# Nanobody substitutions against UPF0125 protein CMD39_08855

The target is the UPF0125 protein CMD39_08855 from Pseudomonadota.

Target sequence: MTVEVVCARPDRQDLVTLTLPAGATVADALDQMAGRAPFAALDLAGMPVGVFGDRVARSRPLVHGDRVELYRPLAIDPREARRRRASGRSG

Starting nanobody, numbered sequentially rather than by an antibody scheme: QVQLVESGGGVVQAGGSLRLSCAASGSTSNIHRMAWYRQAPGNVRRLVAAITVPLGLTNYEDSVRGRFTISRDNAENTVSLQMNSLKPEDTAIYYCNVELLYPGDEFAEQSWGQGTQVTVSS

A model of the two together, with the target as the first chain:
Amino acid sequence: MTVEVVCARPDRQDLVTLTLPAGATVADALDQMAGRAPFAALDLAGMPVGVFGDRVARSRPLVHGDRVELYRPLAIDPREARRRRASGRSG
Amino acid sequence: QVQLVESGGGVVQAGGSLRLSCAASGSTSNIHRMAWYRQAPGNVRRLVAAITVPLGLTNYEDSVRGRFTISRDNAENTVSLQMNSLKPEDTAIYYCNVELLYPGDEFAEQSWGQGTQVTVSS
Repeated sequence: MTVEVVCARPDRQDLVTLTLPAGATVADALDQMAGRAPFAALDLAGMPVGVFGDRVARSRPLVHGDRVELYRPLAIDPREARRRRASGRSG
Repeated sequence: QVQLVESGGGVVQAGGSLRLSCAASGSTSNIHRMAWYRQAPGNVRRLVAAITVPLGLTNYEDSVRGRFTISRDNAENTVSLQMNSLKPEDTAIYYCNVELLYPGDEFAEQSWGQGTQVTVSS
């Protein structure tokens, strides 16, 4: 089966197409992308995921044509906010 | 709680082979992924290889593809990394990692071993 993994950024969308065996889950798709471009810099284990706009469990089975969406939270880390006031560093 | 014990590290000449092993014990029934990571001096910890449960899907870092083989013993919750054609650049601390996934969870839980040193001399 063929599935897509996408992550939107403020300036672009990264999309990868995967071929997975029958019975593969959201977790299996994310494992295939771990440490690989374009998601190499992302902490995939810590990111919320969805399918068709709904948050899903990582154990959710996939079907052909599913799109797994990685969501980036918009909240600023409180420690990063303190650093920005003191040093101006981004987080 | 899952406990991880790595073994098989050591010193080997370039071109040689080592086999790493990691045994998982404790609450192991929800392990969905077993993996090896490595951290060279001055670098971040990076994925080397992973294998999923129960499908056995593998993911390898490009620099080790064709040289390293990850495998899992279903009955014993043991993951192994066969490392062939070793190069000095493979020198690192190698960490066993498991991800646990409970039904309904949106996030995986991770557990890490303490690491085993692999040193490849030229």

All structures and outcomes here are computed predictions, not laboratory measurements.

## L57R and P103E

The binder's Leu57, in CDR2, rests against target Pro21 and Asp28, while its Pro103, in CDR3, grazes target Ser59. With both changed to charged residues, the variant ranks lower than the starting design. Its pose is too uncertain to show new contacts, and either substitution could be responsible.

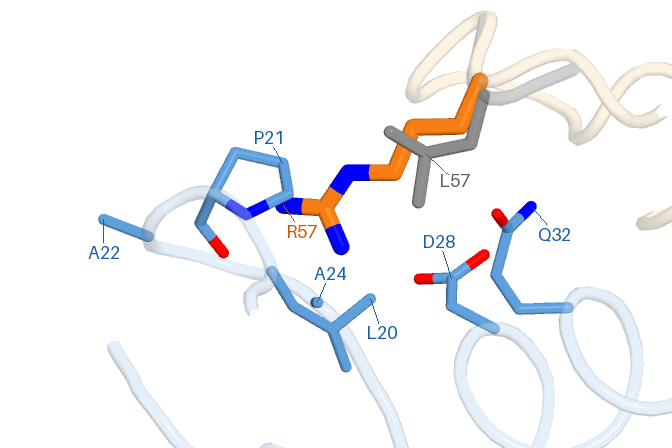
L57R overlaid on the earlier pose, with the old side chain in gray, the new one in orange and target residues, including Pro21 and Asp28, in blue. In every panel, a dashed line is a polar contact in that particular model; the text follows the consensus of the predictions, so the two can differ.

## T52H and F107V

Histidine replaces the binder's Thr52, which touches target Asp31, and valine replaces its Phe107, which lies across target Gly46, Met47 and Pro48. Predicted affinity falls sharply. No reliable pose emerges; histidine may crowd Asp31, or valine may be too short to cover the loop as the ring does.

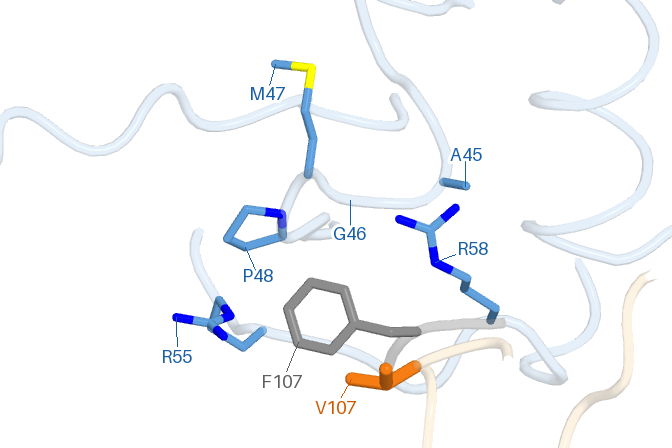
F107V overlaid on the earlier pose, beside target Gly46, Met47 and Pro48.

## L101R

Leu101 in the binder's CDR3 sits against target Arg58 and Ser59. Changing it alone to arginine gives a variant that ranks far lower. The binder cannot be placed with confidence, but repulsion between the new positive charge and target Arg58 is a plausible cause.

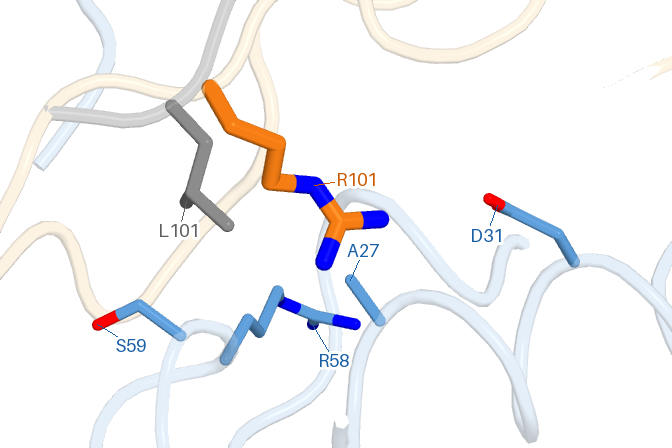
L101R with target Ala27, Asp31, Arg58 and Ser59.

## L57F and D105T

The binder's Leu57, next to target Pro21 and Asp28, becomes aromatic. Its Asp105, which shares a backbone-to-backbone hydrogen bond with target Arg58, becomes threonine. The variant ranks far lower and has no dependable pose. The ring may fit poorly, or losing aspartate may alter the loop's shape and its attraction to this arginine-bearing surface.

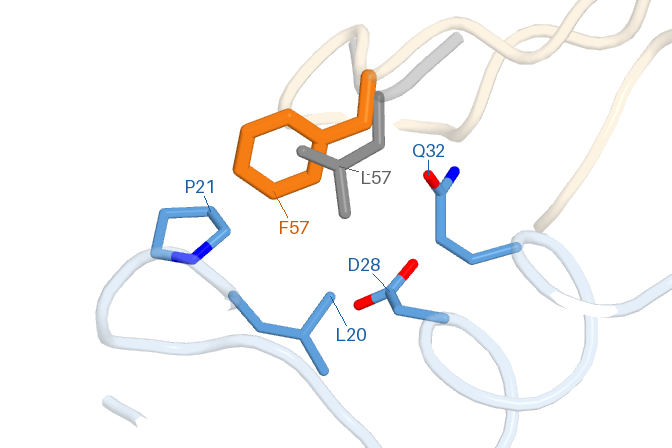
L57F overlaid on the earlier pose, near target Leu20, Pro21, Asp28 and Gln32.

## L55D and D105S

Aspartate replaces binder Leu55, which contacts target Ala24, and serine replaces binder Asp105, the backbone partner of target Arg58. Predicted affinity falls steeply, and the pose is unresolved. A negative charge near target Asp28 could be unfavorable, although the loss of Asp105 is also a candidate.

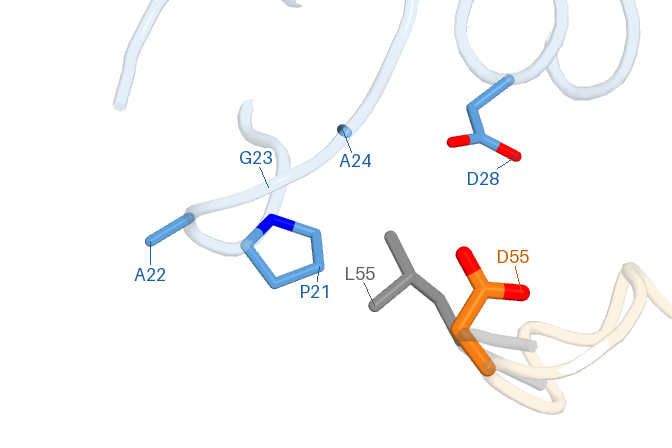
L55D overlaid on the earlier pose, near target Ala24 and Asp28.

## S29F

Ser29 in the binder's CDR1 has no consistent contact with the target and is changed to phenylalanine. The variant ranks lower, leaving the starting sequence as the best design so far. There is no trustworthy pose, and the contacts do not explain the loss.

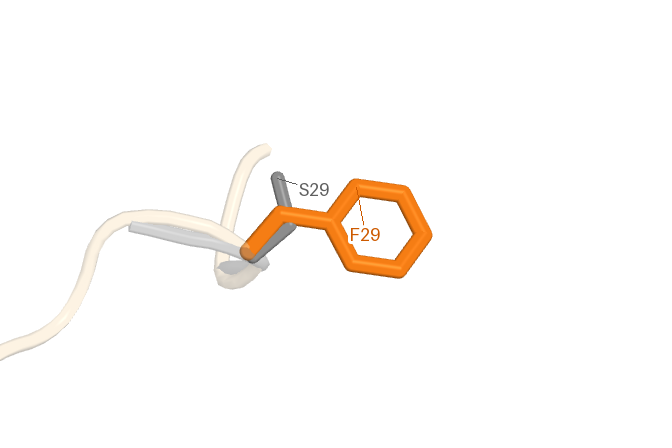
S29F overlaid on the earlier pose, with no target residue close enough to draw.

## Y102S and A108P

Serine replaces binder Tyr102, which has no steady partner, and proline replaces binder Ala108, which only brushes target Ala45 and Arg58. Predicted affinity rises, and both substitutions are carried forward.

Pro108 packs against those two target residues, while Ser102 stays unengaged. The backbone of binder Gly104 gains a hydrogen bond to target Ser59, though binder Glu106 loses its packing against target Arg55. Proline may fill space and stiffen CDR3, but this pair does not isolate its effect.

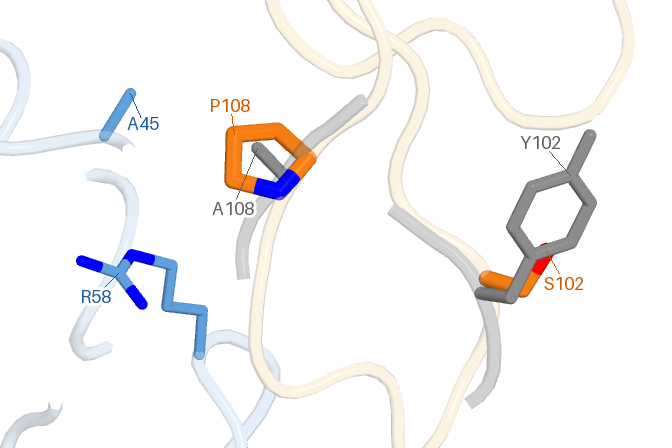
A108P and Y102S with target Ala45 and Arg58.

## P54R and S102L

Neither Pro54 nor Ser102 of the binder contacts the target consistently. With arginine and leucine in their places, the variant ranks higher and becomes the best design so far.

Arg54 reaches from CDR2 to form a hydrogen bond with the backbone of target Gly23 and a salt bridge with target Asp28. Leu102 makes no lasting contact. Arginine's length and charge suit the acidic helix, making it the likelier contributor, though it is not tested alone.

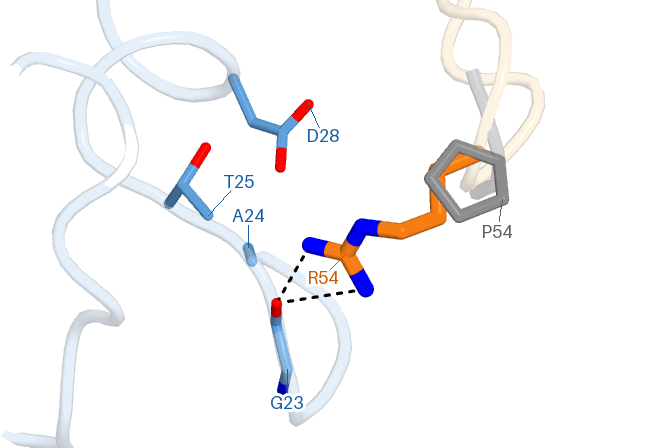
P54R with target Gly23, Ala24, Thr25 and Asp28.

## R54G and P108A

Glycine replaces binder Arg54, the partner of target Gly23 and Asp28, and binder Pro108, against target Ala45 and Arg58, reverts to alanine. Predicted affinity falls. Gly54 loses both polar contacts. Ala108 keeps Ala45 and adds a backbone hydrogen bond to it, but gives up Arg58. These losses apparently outweigh the new bond and some added packing elsewhere.

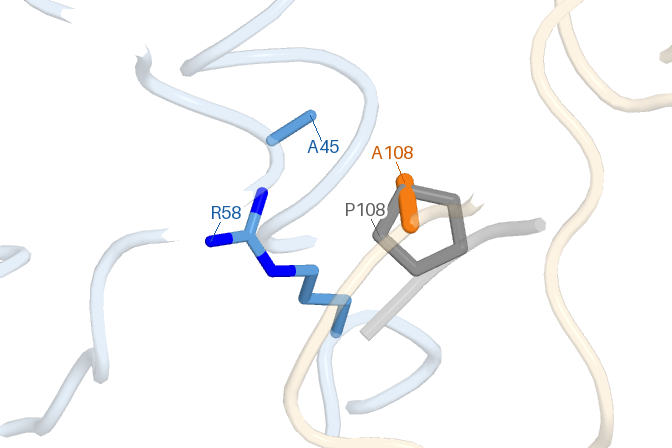
P108A with target Ala45 and Arg58.

## E99Q and P108A

The binder's Glu99, which just reaches target Ala45, becomes neutral glutamine, and its Pro108, on target Ala45 and Arg58, becomes alanine. This variant ranks lower. Gln99 only skims target Asp31 and Ala45, while Ala108 again trades packing against Arg58 for a backbone bond to Ala45. Glutamine seems to offer little to offset the missing proline.

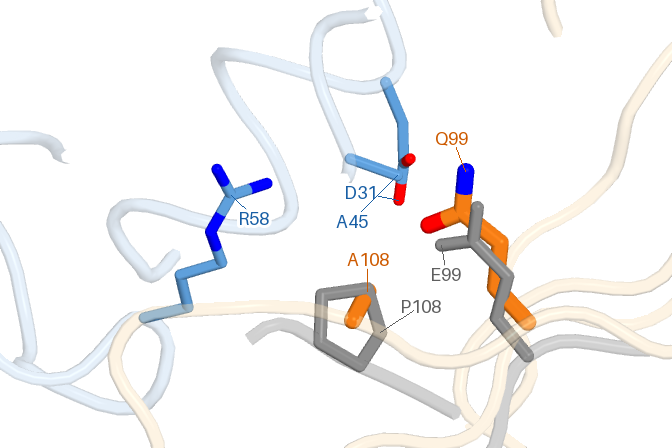
P108A and E99Q with target Asp31, Ala45 and Arg58.

## F107W

Tryptophan replaces binder Phe107 over target Gly46, Met47 and Pro48. Predicted affinity falls sharply. The larger ring touches the same residues, and binder Asn59 loses its packing against target Arg36. That hardly explains so large a drop, though the site may be sensitive to ring size and shape.

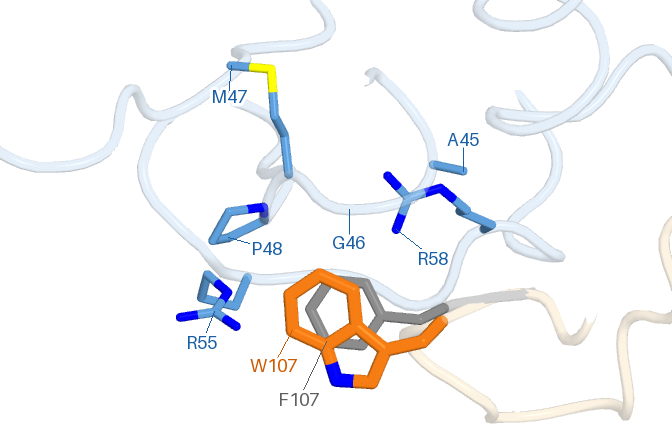
F107W with target Gly46, Met47 and Pro48.

## L55F

The binder's Leu55, against target Ala24, becomes phenylalanine. The variant ranks lower. Phe55 spreads over target Pro21, Gly23, Ala24 and Asp28, but Asp28 loses both its salt bridge with binder Arg54 and its packing with binder Leu57. The ring appears to gain contact at the expense of more useful interactions.

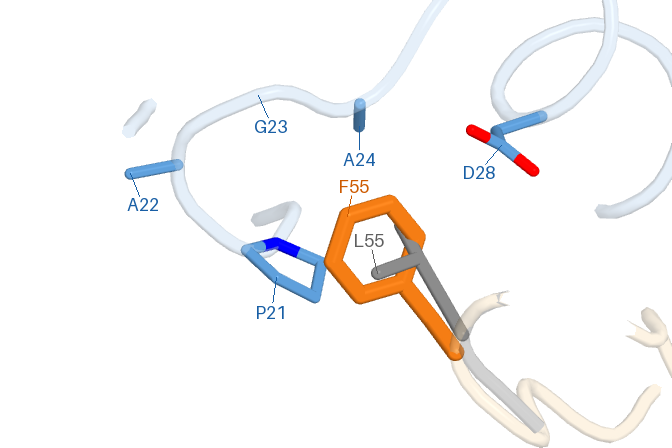
L55F with target Pro21, Gly23, Ala24 and Asp28.

## R33K and G104M

Lysine replaces binder Arg33, which forms a salt bridge with target Asp31, and methionine replaces binder Gly104, whose backbone bonds to target Ser59. Predicted affinity falls. Lys33 preserves the salt bridge, whereas Met104 loses the hydrogen bond and merely grazes target Ala57. Glycine may permit a backbone shape that methionine resists, although a cost from lysine cannot be excluded.

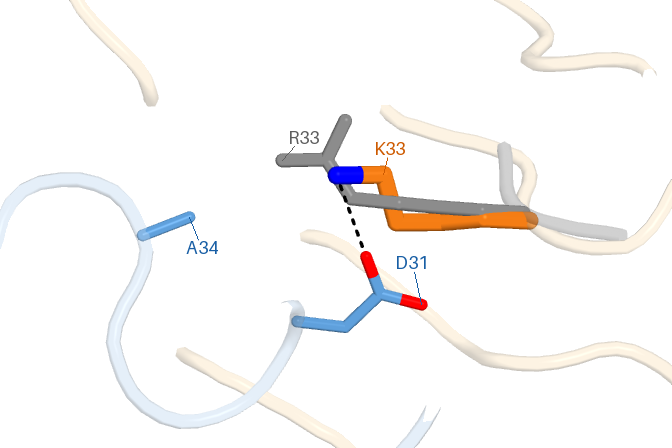
R33K with target Asp31 and Ala34.

## L55F and P103I

Binder Leu55, on target Ala24, becomes phenylalanine, and binder Pro103, lightly touching target Ser59, becomes isoleucine. The pair ranks lower. Ile103 remains marginal, while Phe55 covers target Pro21, Gly23 and Ala24. The salt bridge from binder Arg54 to target Asp28 disappears again, suggesting that the ring disturbs its neighbor.

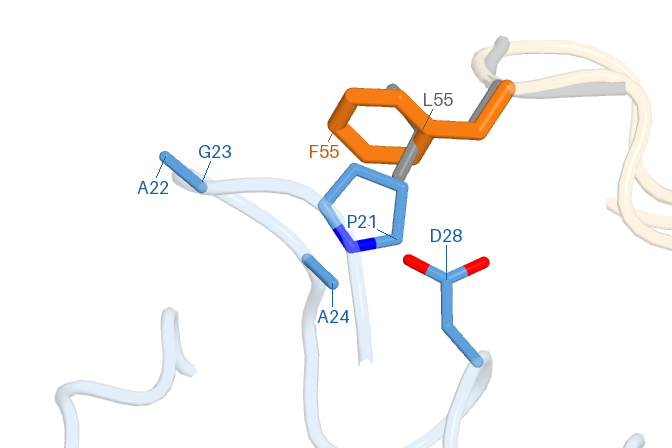
L55F beside target Pro21, Gly23, Ala24 and Asp28.

## L55I and L101F

Two binder leucines change: Leu55, against target Ala24, to isoleucine, and Leu101, against target Arg58, to phenylalanine. The result ranks far lower.

Ile55 adds target Gly23, and Phe101 adds target Ala27 and Ser59. However, binder Arg54 loses its salt bridge, and binder Leu47 and Thr52 lose their packing against target Ala34 and Asp31, respectively. Such scattered losses suggest that the nanobody shifts to accommodate the new side chains.

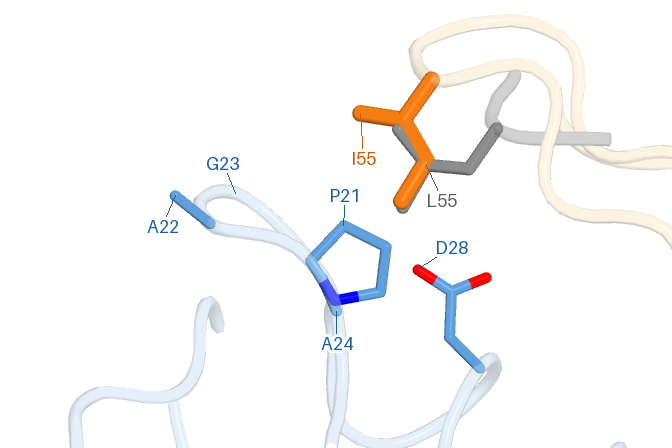
L55I with target Gly23, Ala24 and Asp28.

## E99I and P108A

Isoleucine replaces binder Glu99, at the edge of target Ala45, and alanine replaces binder Pro108, on target Ala45 and Arg58. Predicted affinity is about unchanged, and neither substitution is kept.

Ile99 brushes target Asp31, which loses its salt bridge with binder Arg33. Ala108 bonds to the backbone of Ala45, and binder Gln110 gains packing there. Since P108A ranks lower when paired with E99Q, position 99 may prefer a nonpolar side chain.

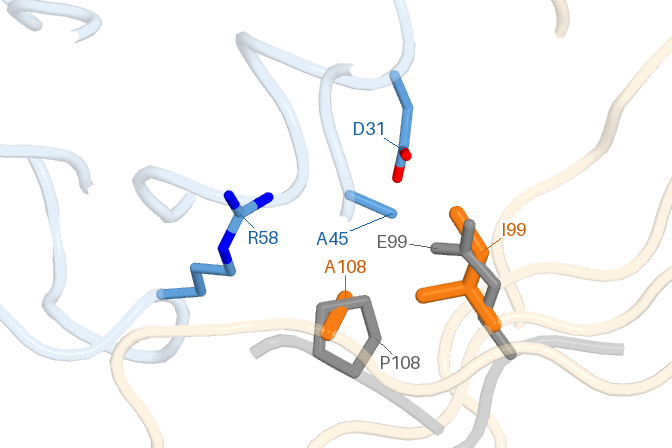
P108A and E99I with target Asp31, Ala45 and Arg58.

## R54L and G104D

Binder Arg54, bonded to target Gly23 and Asp28, becomes leucine, and binder Gly104, bonded to target Ser59, becomes aspartate. Predicted affinity falls a long way. Leu54 finds no stable partner, and Asp104 only skims target Ala57 and Ser59. The backbone of binder Pro103 takes over the bond to Ser59, so the lost arginine contacts may be the greater cost.

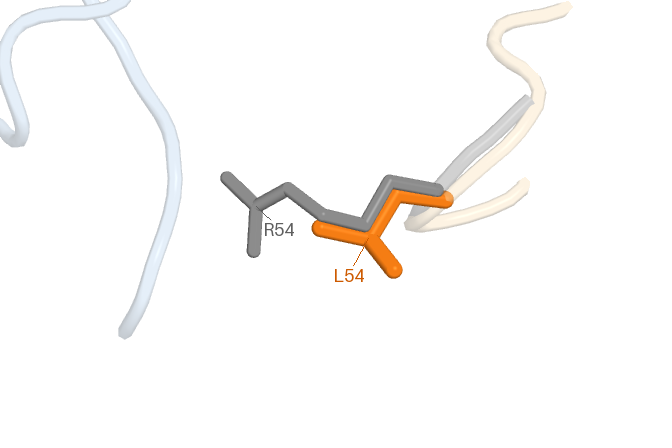
R54L with the old binder overlaid on the new pose and no target residue close enough to draw.

## E99F

The binder's Glu99, in faint contact with target Ala45, is changed alone to phenylalanine. The variant ranks higher and becomes the best design so far. Phe99 packs against Ala45, whose methyl group probably suits a nonpolar ring better than a carboxylate. The gain comes even though binder Arg33 loses its salt bridge with target Asp31 and binder Asn59 its packing against target Arg36.

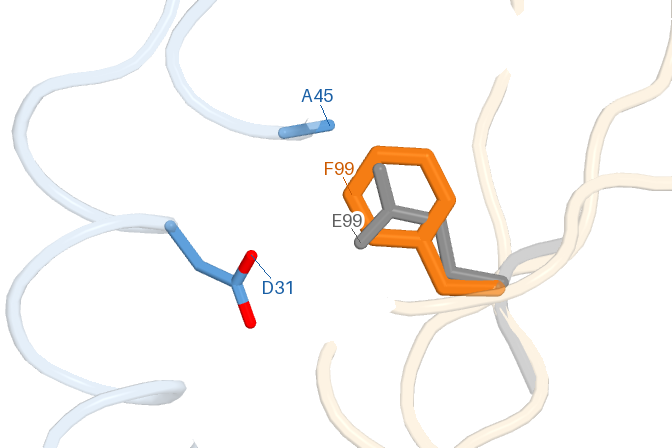
E99F with target Asp31 and Ala45.

## L55I and F99Y

Isoleucine replaces binder Leu55, on target Ala24, and tyrosine replaces binder Phe99, on target Ala45. Predicted affinity falls, so neither is kept. Both contacts persist and Ile55 adds target Asp28, leaving the drop unexplained by contacts. Isoleucine's branching or tyrosine's hydroxyl could be responsible.

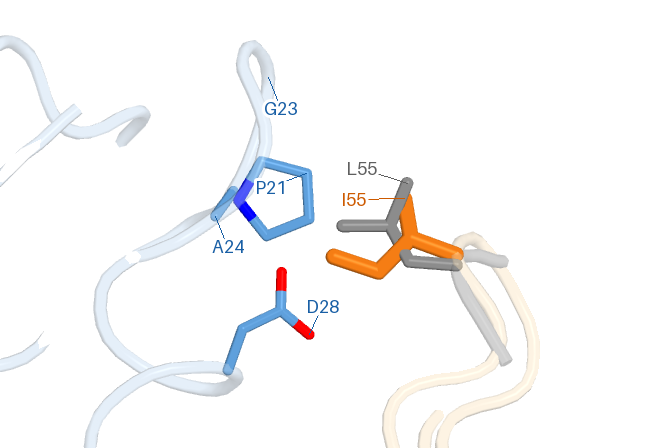
L55I with target Pro21, Gly23, Ala24 and Asp28.

## Final design: P54R, E99F, Y102L and A108P

The best design overall is the E99F variant. It ranks far higher than the start, and its predicted interface is moderately confident.

Final sequence: QVQLVESGGGVVQAGGSLRLSCAASGSTSNIHRMAWYRQAPGNVRRLVAAITVRLGLTNYEDSVRGRFTISRDNAENTVSLQMNSLKPEDTAIYYCNVFLLLPGDEFPEQSWGQGTQVTVSS

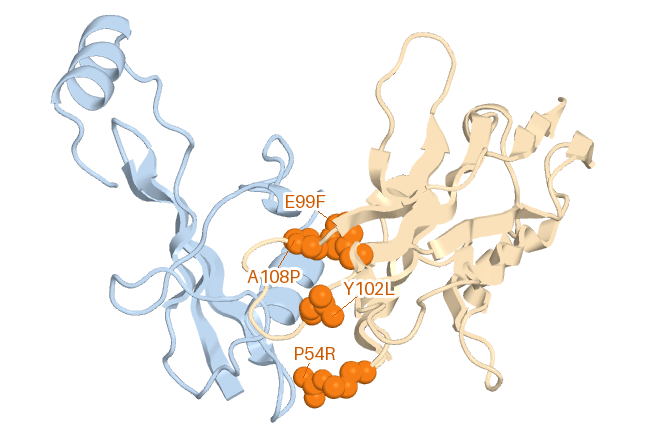
The final complex, with the target pale blue, the binder pale orange and the side chains that differ from the start as orange spheres.

## What this target wants from a binder

In the binder's CDR2, the predictions favor a long, positive side chain at position 54, where arginine reaches target Gly23 and Asp28, with leucines at 55 and 57 packing alongside. Binder His32, Arg33, Thr52, Thr58 and Asn59 hold the target helix around Asp31 and Gln32.

In CDR3, they favor nonpolar rings against the target's Ala45 to Pro48 stretch, supplied by Phe99, Phe107 and Pro108. Binder Leu101 provides uncharged packing against target Arg58. The binder's Gly104, Asp105 and Glu106 make backbone hydrogen bonds to target Arg58 and Ser59, and the acidic Glu106 also pairs with target Arg55.

Single substitutions argue against arginine at binder position 101, tryptophan at 107 and phenylalanine at 55 or 29. Paired substitutions suggest, less firmly, keeping binder Thr52, Arg54, Leu57, Gly104 and Asp105. Extra bulk that adds contacts is disfavored when it displaces a neighbor's interactions.